A binder for this site on the CARD domain-containing protein of Plectus sambesii faced a mixed chemical problem. The largely helical surface placed acidic side chains beside basic ones and near a hydrophobic stretch, so an antibody Fv had to accommodate both charges as well as nonpolar groups. All structures and binding effects described here were computed, and none was measured.

Target sequence: MDELKQKAIKRHYANLVDCMNSLRVMDRLGHLLSLEEMDLIRKLQFTHQERTRELIAILLRKNEELRPFDCFIEALEDTDENHKTIAEAILKTYVCHLLVSSKCCKTFLTTAENMTMVLLSLRGAQERRFQMLEKLNTICKSLNSH

Starting Fv: VH: QVQLVQSGAEVKKPGASVKVSCKASGYSITDYSLSWVRQAPGQGLEWMGVIKRDGRTKYAQKLQGRVTMTTDTSTSTAYMELRSLRSDDTAVYYCARSFGRALDVWGQGTTVTVSS VL: DIQMTQSPSSLSASVGDRVTITCRASEDVTIRLSWYQQKPGKAPKLLIYAVAILHTGVPSRFSGSGSGTDFTLTISSLQPEDFATYYCQQRRLGYTFGQGTKLEIK

Modelled complex:
């Protein structure tokens, strides 16, 4: 899998380990996964977290030609509304990485802090969001001056 | 390797029906959703509907009641039937595979002409 | 249905030019936006999905940007093979296409 796609998934690793139903998501990956890989995930002695970690490890090792990132995003979206929310966050993280990588120095910077700000929904966090936007504007201006 | 090959051109009279086939090769048709898109002469693209991997369908509101989308997994072929044809149904009809958030593989198109 | 409006409807440009095509949604489509290229007598081809993700085999001179309701497709240095009609599509609700932007040789 492409490095920026891996980075996007790893950004959400804790949420995936805590919240993803790995067996339901895997059931929607039959065109990507071998029967041997699926049998590995189904081992009765695995915890929920161990299954999730193993599934993610398998996906990260898949050949980019198989489009494992797109398969994973679609599998999450098809599982239920909670998984669709996680899929959206992962996809937005990757898109934000692409916008920065295109050398659009005056465009949005994507960092852990940006994605945290987007996901928090910000009840009492508006001050943190404002401070983060100011920091990002400063970083963007610094990159552009070089 | 991934290909969608459609049936040949058709000429129909108003009130008839047309059934366009779309054969998938290089992948299993049950692994992806399939959309149908049409384009009237000199016009833009119009989404007609989708058949999902599980066989559920969703059609464009203006085509509800006139269109049926099906798949035959044994032949890896999708079908779109449009009934009660009118002259404004004259178009090129495309099948397109849905993958991720896009239509990534398109058939060559099938011209349907409706004339009296 | 979500209406998709492209600007301009047509555009004349020379090889080597930088071209920007815009797409506006009548309501928020998040990042569920794709771009297609169509040449006369041919099926559309996917260029970009999820706003900015280049489809496999698409040249790096193509780029996408935007979010929510306002999106752009940019061709950084126009090539002879880039003269075509370009469509945006939202895939949040009803899968509507923009009306198209025809890019012609000046």

Heavy- and light-chain residues carry the prefixes H: and L:, with sequential numbering along each chain, and unprefixed residues belong to the target. Each variant was built on and compared with the best design so far, called the working design.

## Variant 1: H:F99Q and L:R32K

H:F99 in CDR-H3 lay against R67, D70 and C71, while L:R32 in CDR-L1 formed salt bridges with E77 and E88 close to K84. Following H:F99Q and L:R32K, predicted binding was sharply reduced. The variant could not be placed reliably on the target. Glutamine gave up nonpolar surface and lysine the broad hydrogen-bonding group of arginine, and either loss may have mattered.

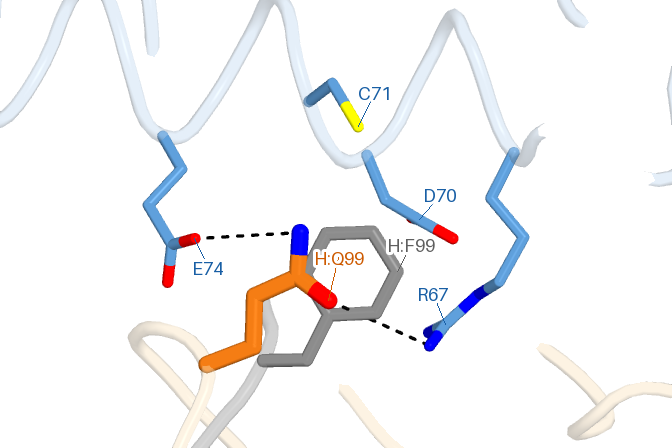
H:F99Q beside R67, D70, C71 and E74, with the old side chain gray, the new one orange and target residues blue. The close-ups each come from a single predicted structure, whose polar contacts are dashed; the text follows the consensus of the predictions, so the two can differ.

## Variant 2: H:Y32F and H:G100V

H:Y32 in CDR-H1 rested on H31, and H:G100 in CDR-H3 only grazed E74. Grafting H:Y32F and H:G100V onto the working design improved its predicted grip, and both were kept. H:F32 merely brushed H31 and E74, whereas H:V100 packed against D70. Valine plausibly filled space that glycine had left empty, although the swaps were not tested separately.

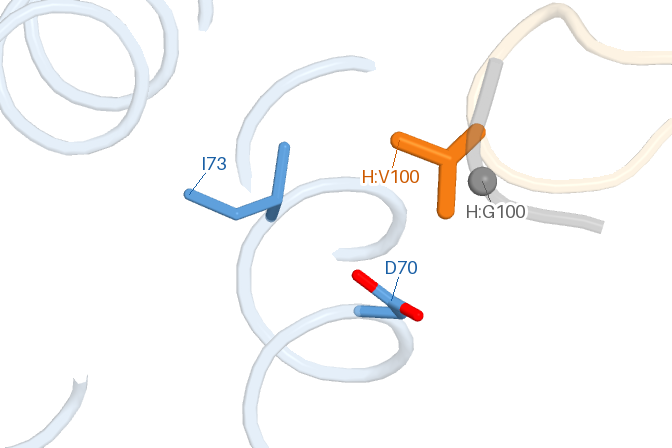
H:G100V with D70 and I73.

## Variant 3: H:D104W, L:T30Y and L:Y49G

H:D104 in CDR-H3 paired with R67, L:T30 in CDR-L1 hydrogen-bonded to E88, and the framework residue L:Y49 both packed on and hydrogen-bonded to D70. The variant carrying H:D104W, L:T30Y and L:Y49G showed a large loss of predicted affinity. Tryptophan lay against R67 and D70, but tyrosine hardly reached E88 and K92, and glycine made no lasting contact. The pose shifted and H:F99 left R67. The new packing apparently could not replace the lost polar bonds.

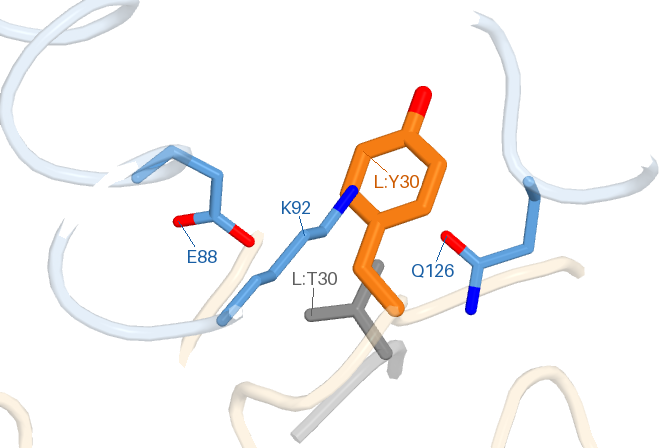
L:T30Y with E88, K92 and Q126.

## Variant 4: H:F32E, H:R101Q and L:I31Y

H:F32 brushed H31 and E74, H:R101 in CDR-H3 paired with E77 near K84, and L:I31 in CDR-L1 covered L91, K92 and V95. In the mutant with H:F32E, H:R101Q and L:I31Y, predicted binding was greatly diminished. Glutamate sat near the like-charged E74, glutamine lost the E77 salt bridge, and tyrosine retained only K92 and V95. The Fv shifted, gaining salt bridges elsewhere but losing packing on E74 and V95. Poorer charge matching at the acidic patch probably contributed.

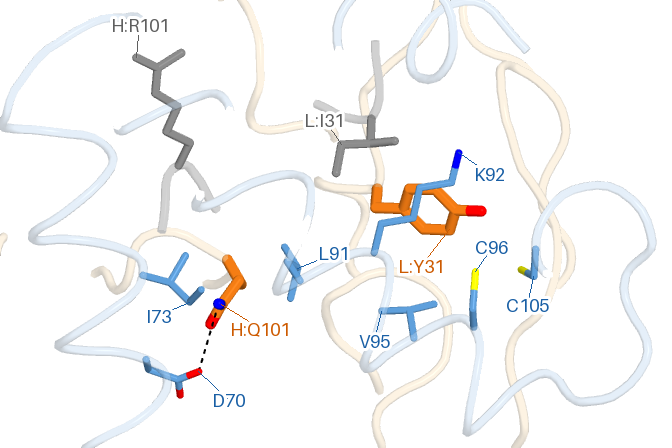
L:I31Y and H:R101Q with D70, I73, L91, K92 and V95.

## Variant 5: L:I31K and L:R32E

L:I31 packed on L91, K92 and V95, and L:R32 paired with E88 near K84. When L:I31K and L:R32E were examined, modelled binding fell steeply, and no dependable pose emerged. Lysine would have brought positive charge to a partly hydrophobic patch beside K92, while glutamate would probably have been repelled by E88.

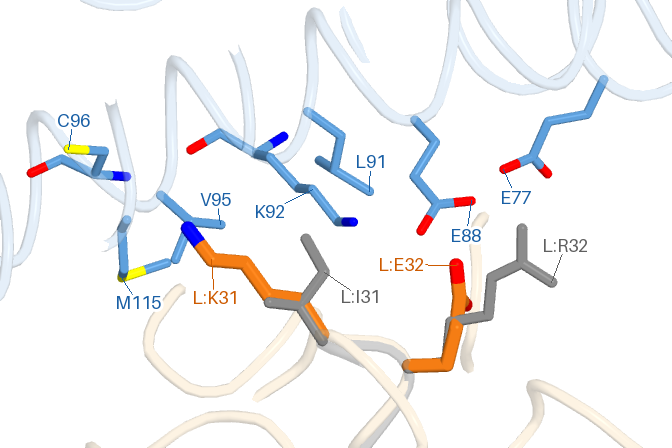
L:I31K and L:R32E, laid onto the earlier design's pose, with E77, E88, L91, K92 and V95.

## Variant 6: H:F32T, H:R53Y and L:Y49L

H:F32 lightly touched H31 and E74, H:R53 in CDR-H2 formed a salt bridge with D78, and L:Y49 held D70. Following H:F32T, H:R53Y and L:Y49L, predicted binding was much reduced. The placement of the Fv became uncertain. Tyrosine could not supply a charge for D78, nor leucine a hydroxyl for D70, which offered a likely explanation without singling out one swap.

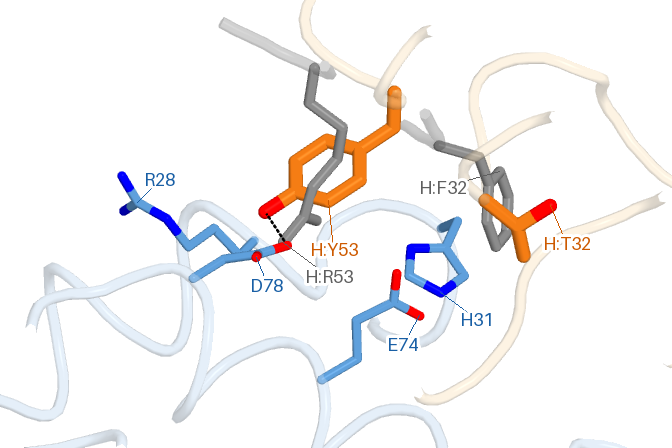
H:R53Y and H:F32T with R28, H31, E74 and D78.

## Variant 7: H:S33K and L:T30S

H:S33 in CDR-H1 had no steady partner, and L:T30 hydrogen-bonded to E88. Introducing H:S33K and L:T30S tightened the predicted grip, and both entered the working design. Lysine formed salt bridges with E74 and D78, while serine kept the E88 bond and added one to K92. A long cationic side chain seemed well suited to acids that serine had not reached, though either swap could have contributed.

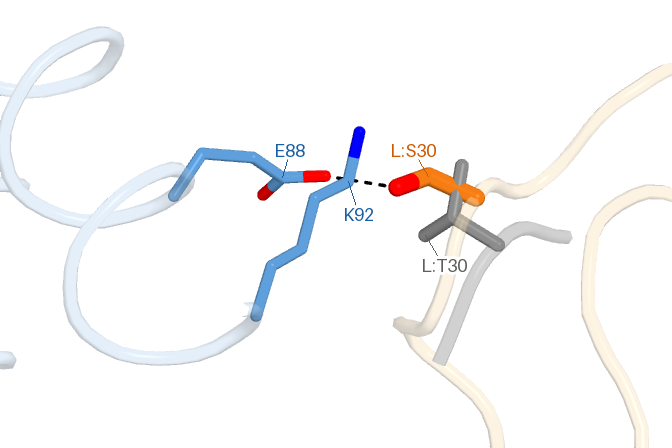
L:T30S with E88 and K92.

## Variant 8: L:S30N and L:Y49P

L:S30 hydrogen-bonded to E88 and K92, and L:Y49 still held D70. The variant with L:S30N and L:Y49P suffered a large loss of predicted affinity and had no trustworthy pose. Proline, like glycine and leucine before it, lacked the ring and hydroxyl that met D70, and it may also have distorted the framework. The effect of asparagine could not be separated.

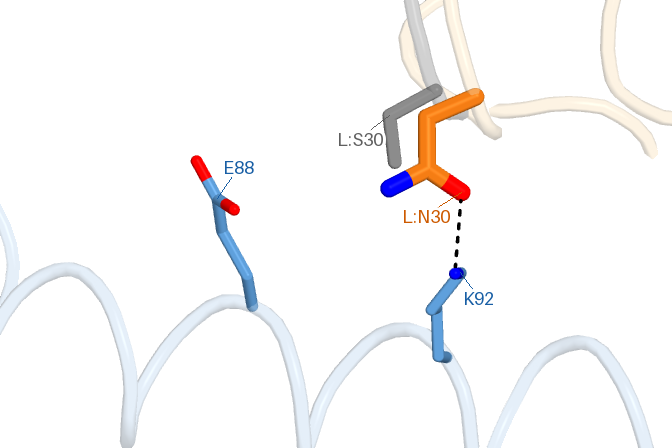
L:S30N with E88 and K92.

## Variant 9: H:S98V, H:F99L and L:L93N

In CDR-H3, H:S98 grazed E74 and H:F99 packed on R67, D70, C71 and E74, while L:L93 in CDR-L3 had no stable target contact. In the mutant with H:S98V, H:F99L and L:L93N, predicted binding was enhanced, and all were carried forward. Leucine kept the packing except at C71, valine still grazed E74, and asparagine found no partner. L:I31 gained packing on V95 and H:R101 lost packing on E77. These contacts did not clearly explain the gain, but suggested that H:99 need not be aromatic.

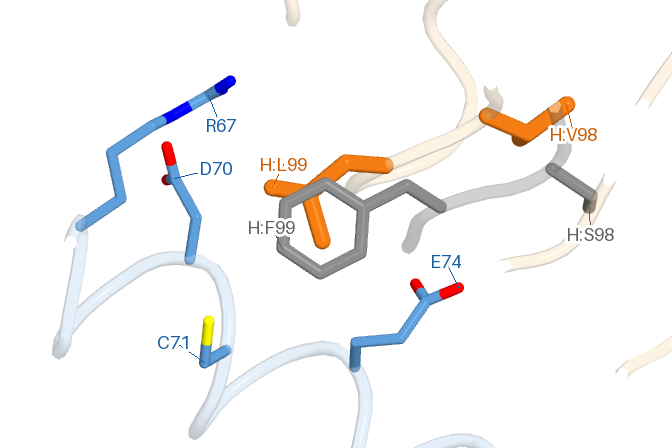
H:F99L and H:S98V with R67, D70, C71 and E74.

## Variant 10: H:D104N

H:D104 formed a salt bridge with R67, in a target loop. When H:D104N was examined alone, predicted binding was greatly diminished. Asparagine scarcely touched R67. Because it has nearly the shape of aspartate but no charge, the result pointed to the negative charge as the important feature.

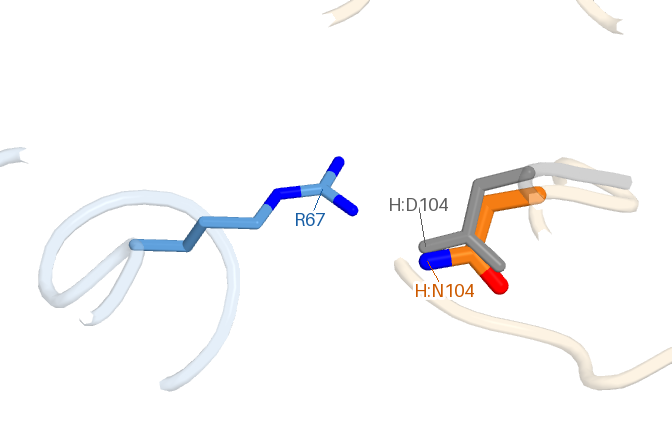
H:D104N with R67.

## Variant 11: H:R56S, H:D104N and L:G94L

Neither H:R56 in CDR-H2 nor L:G94 in CDR-L3 steadily touched the target, whereas H:D104 paired with R67. Following H:R56S, H:D104N and L:G94L, predicted binding was sharply reduced. Serine and leucine gained no partners, L:I31 lost V95, and H:R53 moved away from the like-charged R28. Asparagine again only brushed R67, which probably sufficed to explain the loss.

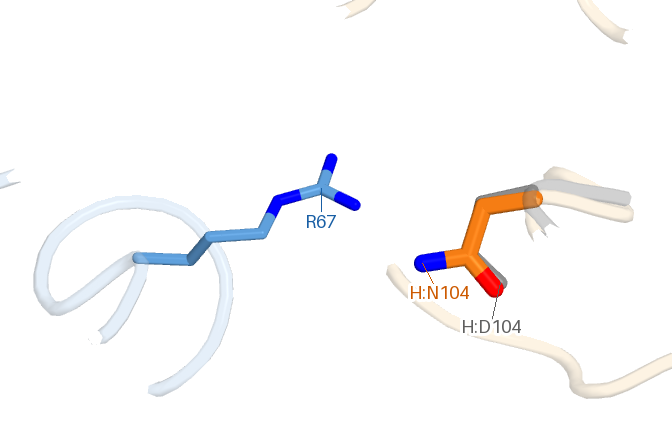
H:D104N with R67.

## Variant 12: H:D104N and L:L33V

The salt bridge of H:D104 to R67 was intact in the working design, and L:L33 in CDR-L1 made no regular target contact. Grafting on H:D104N and L:L33V greatly loosened the predicted grip. Valine stayed off the target, H:R53 again left R28, and asparagine barely met R67. The missing salt bridge remained the likeliest cause.

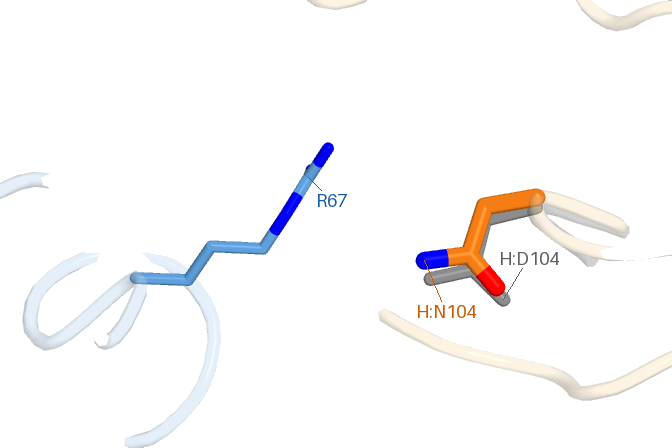
H:D104N with R67.

## Variant 13: L:H55D and L:G94L

L:H55 in CDR-L2 grazed R67, and L:G94 had no steady partner. The variant with L:H55D and L:G94L lost predicted affinity. Aspartate did form a salt bridge with R67, and leucine made no lasting contact. However, H:R53 parted from D78 and R28, and L:A52 from L99. These distant losses may have outweighed the new ion pair, though which swap caused them was unclear.

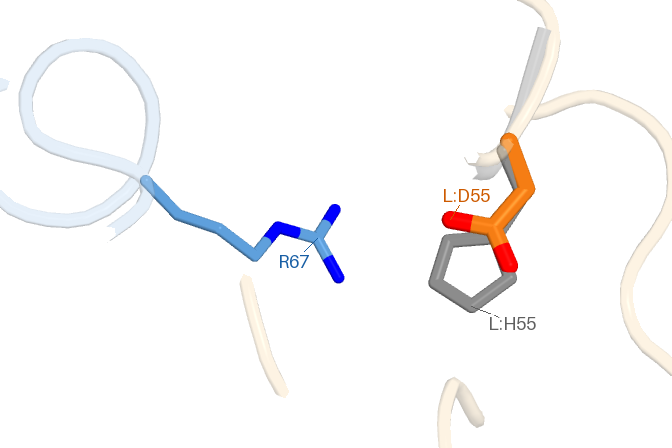
L:H55D with R67.

## Variant 14: L:R91G

L:R91 in CDR-L3 had no persistent contact with the target. In the L:R91G mutant, predicted binding was enhanced, and the swap was kept. Glycine made no contact either, so the interface did not explain the gain. Removing a bulky, charged side chain may have let the neighbouring loops settle more favorably.

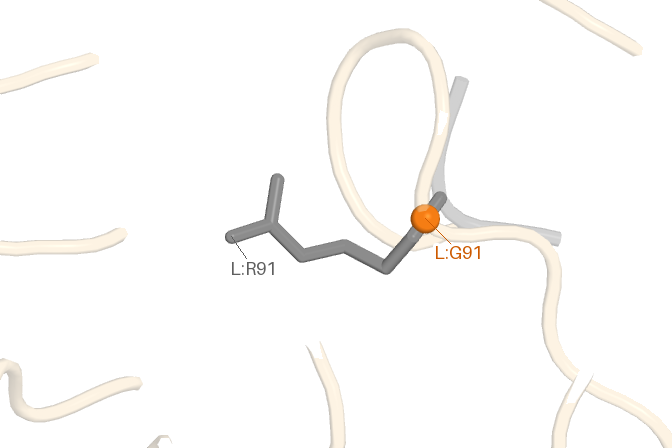
L:R91G, with no target residue close enough to be drawn.

## Variant 15: H:R53N, H:L99N and L:I31P

H:R53 paired with D78 and hydrogen-bonded to the R28 backbone, H:L99 packed on R67, D70 and E74, and L:I31 covered L91, K92 and V95. When H:R53N, H:L99N and L:I31P were examined, predicted binding was diminished. H:N53 lost its partners, H:N99 traded packing for a hydrogen bond to D70, and proline missed V95. L:R92 gained a salt bridge with E88, but L:S30 lost its bond there, H:F32 left H31, and H:V100 left L91. The new polar contacts apparently could not offset these losses.

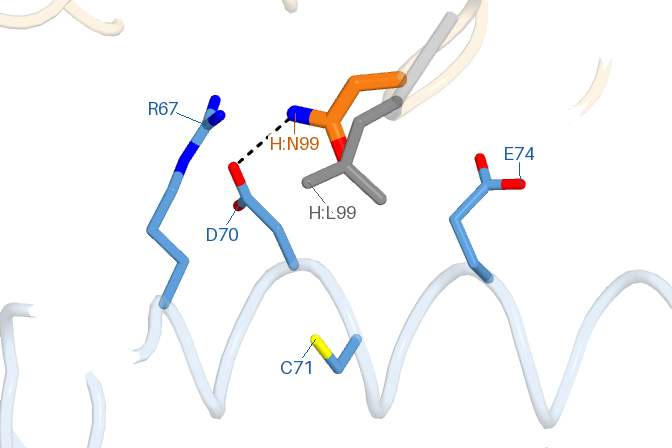
H:L99N with R67, D70, C71 and E74.

## The resulting design

Variant 14 was the best overall, with a confidently modelled interface and far stronger predicted binding than the start. It carried H:Y32F, H:S33K, H:S98V, H:F99L, H:G100V, L:T30S, L:R91G and L:L93N.

Final Fv: VH: QVQLVQSGAEVKKPGASVKVSCKASGYSITDFKLSWVRQAPGQGLEWMGVIKRDGRTKYAQKLQGRVTMTTDTSTSTAYMELRSLRSDDTAVYYCARVLVRALDVWGQGTTVTVSS VL: DIQMTQSPSSLSASVGDRVTITCRASEDVSIRLSWYQQKPGKAPKLLIYAVAILHTGVPSRFSGSGSGTDFTLTISSLQPEDFATYYCQQGRNGYTFGQGTKLEIK

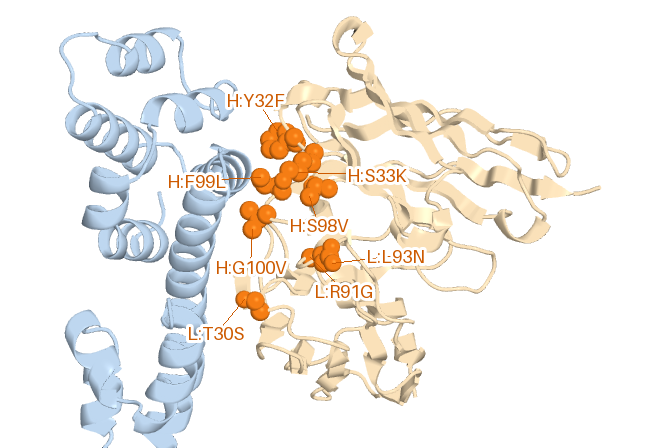
The final complex, with the target pale blue, the binder pale orange and side chains that differ from the start as orange spheres.

The predictions favored an acid at H:104 opposite R67, the requirement most directly tested. On evidence from combined swaps, they also favored positive side chains facing the target's acids: lysine at H:33 for E74 and D78, and arginines at H:53 for D78, H:101 for E77, and L:32 for E77 and E88. Tyrosine at L:49 suited D70, and a small hydroxyl side chain at L:30 suited E88.

Nonpolar residues completed the modelled interface, with H:F32 on H31, H:L99 and H:V100 around D70, and L:I31 on L91, K92 and V95. The untested L:A50, L:A52 and L:I53 covered the helix from L91 to L99. Away from direct contact, glycine was preferred to arginine at L:91.

The predictions argued against neutralizing H:104 and, less directly, against acids at H:32 or L:32, polar residues at H:99, and replacing L:Y49 or L:I31. They also disfavored new salt bridges that came at the cost of established contacts.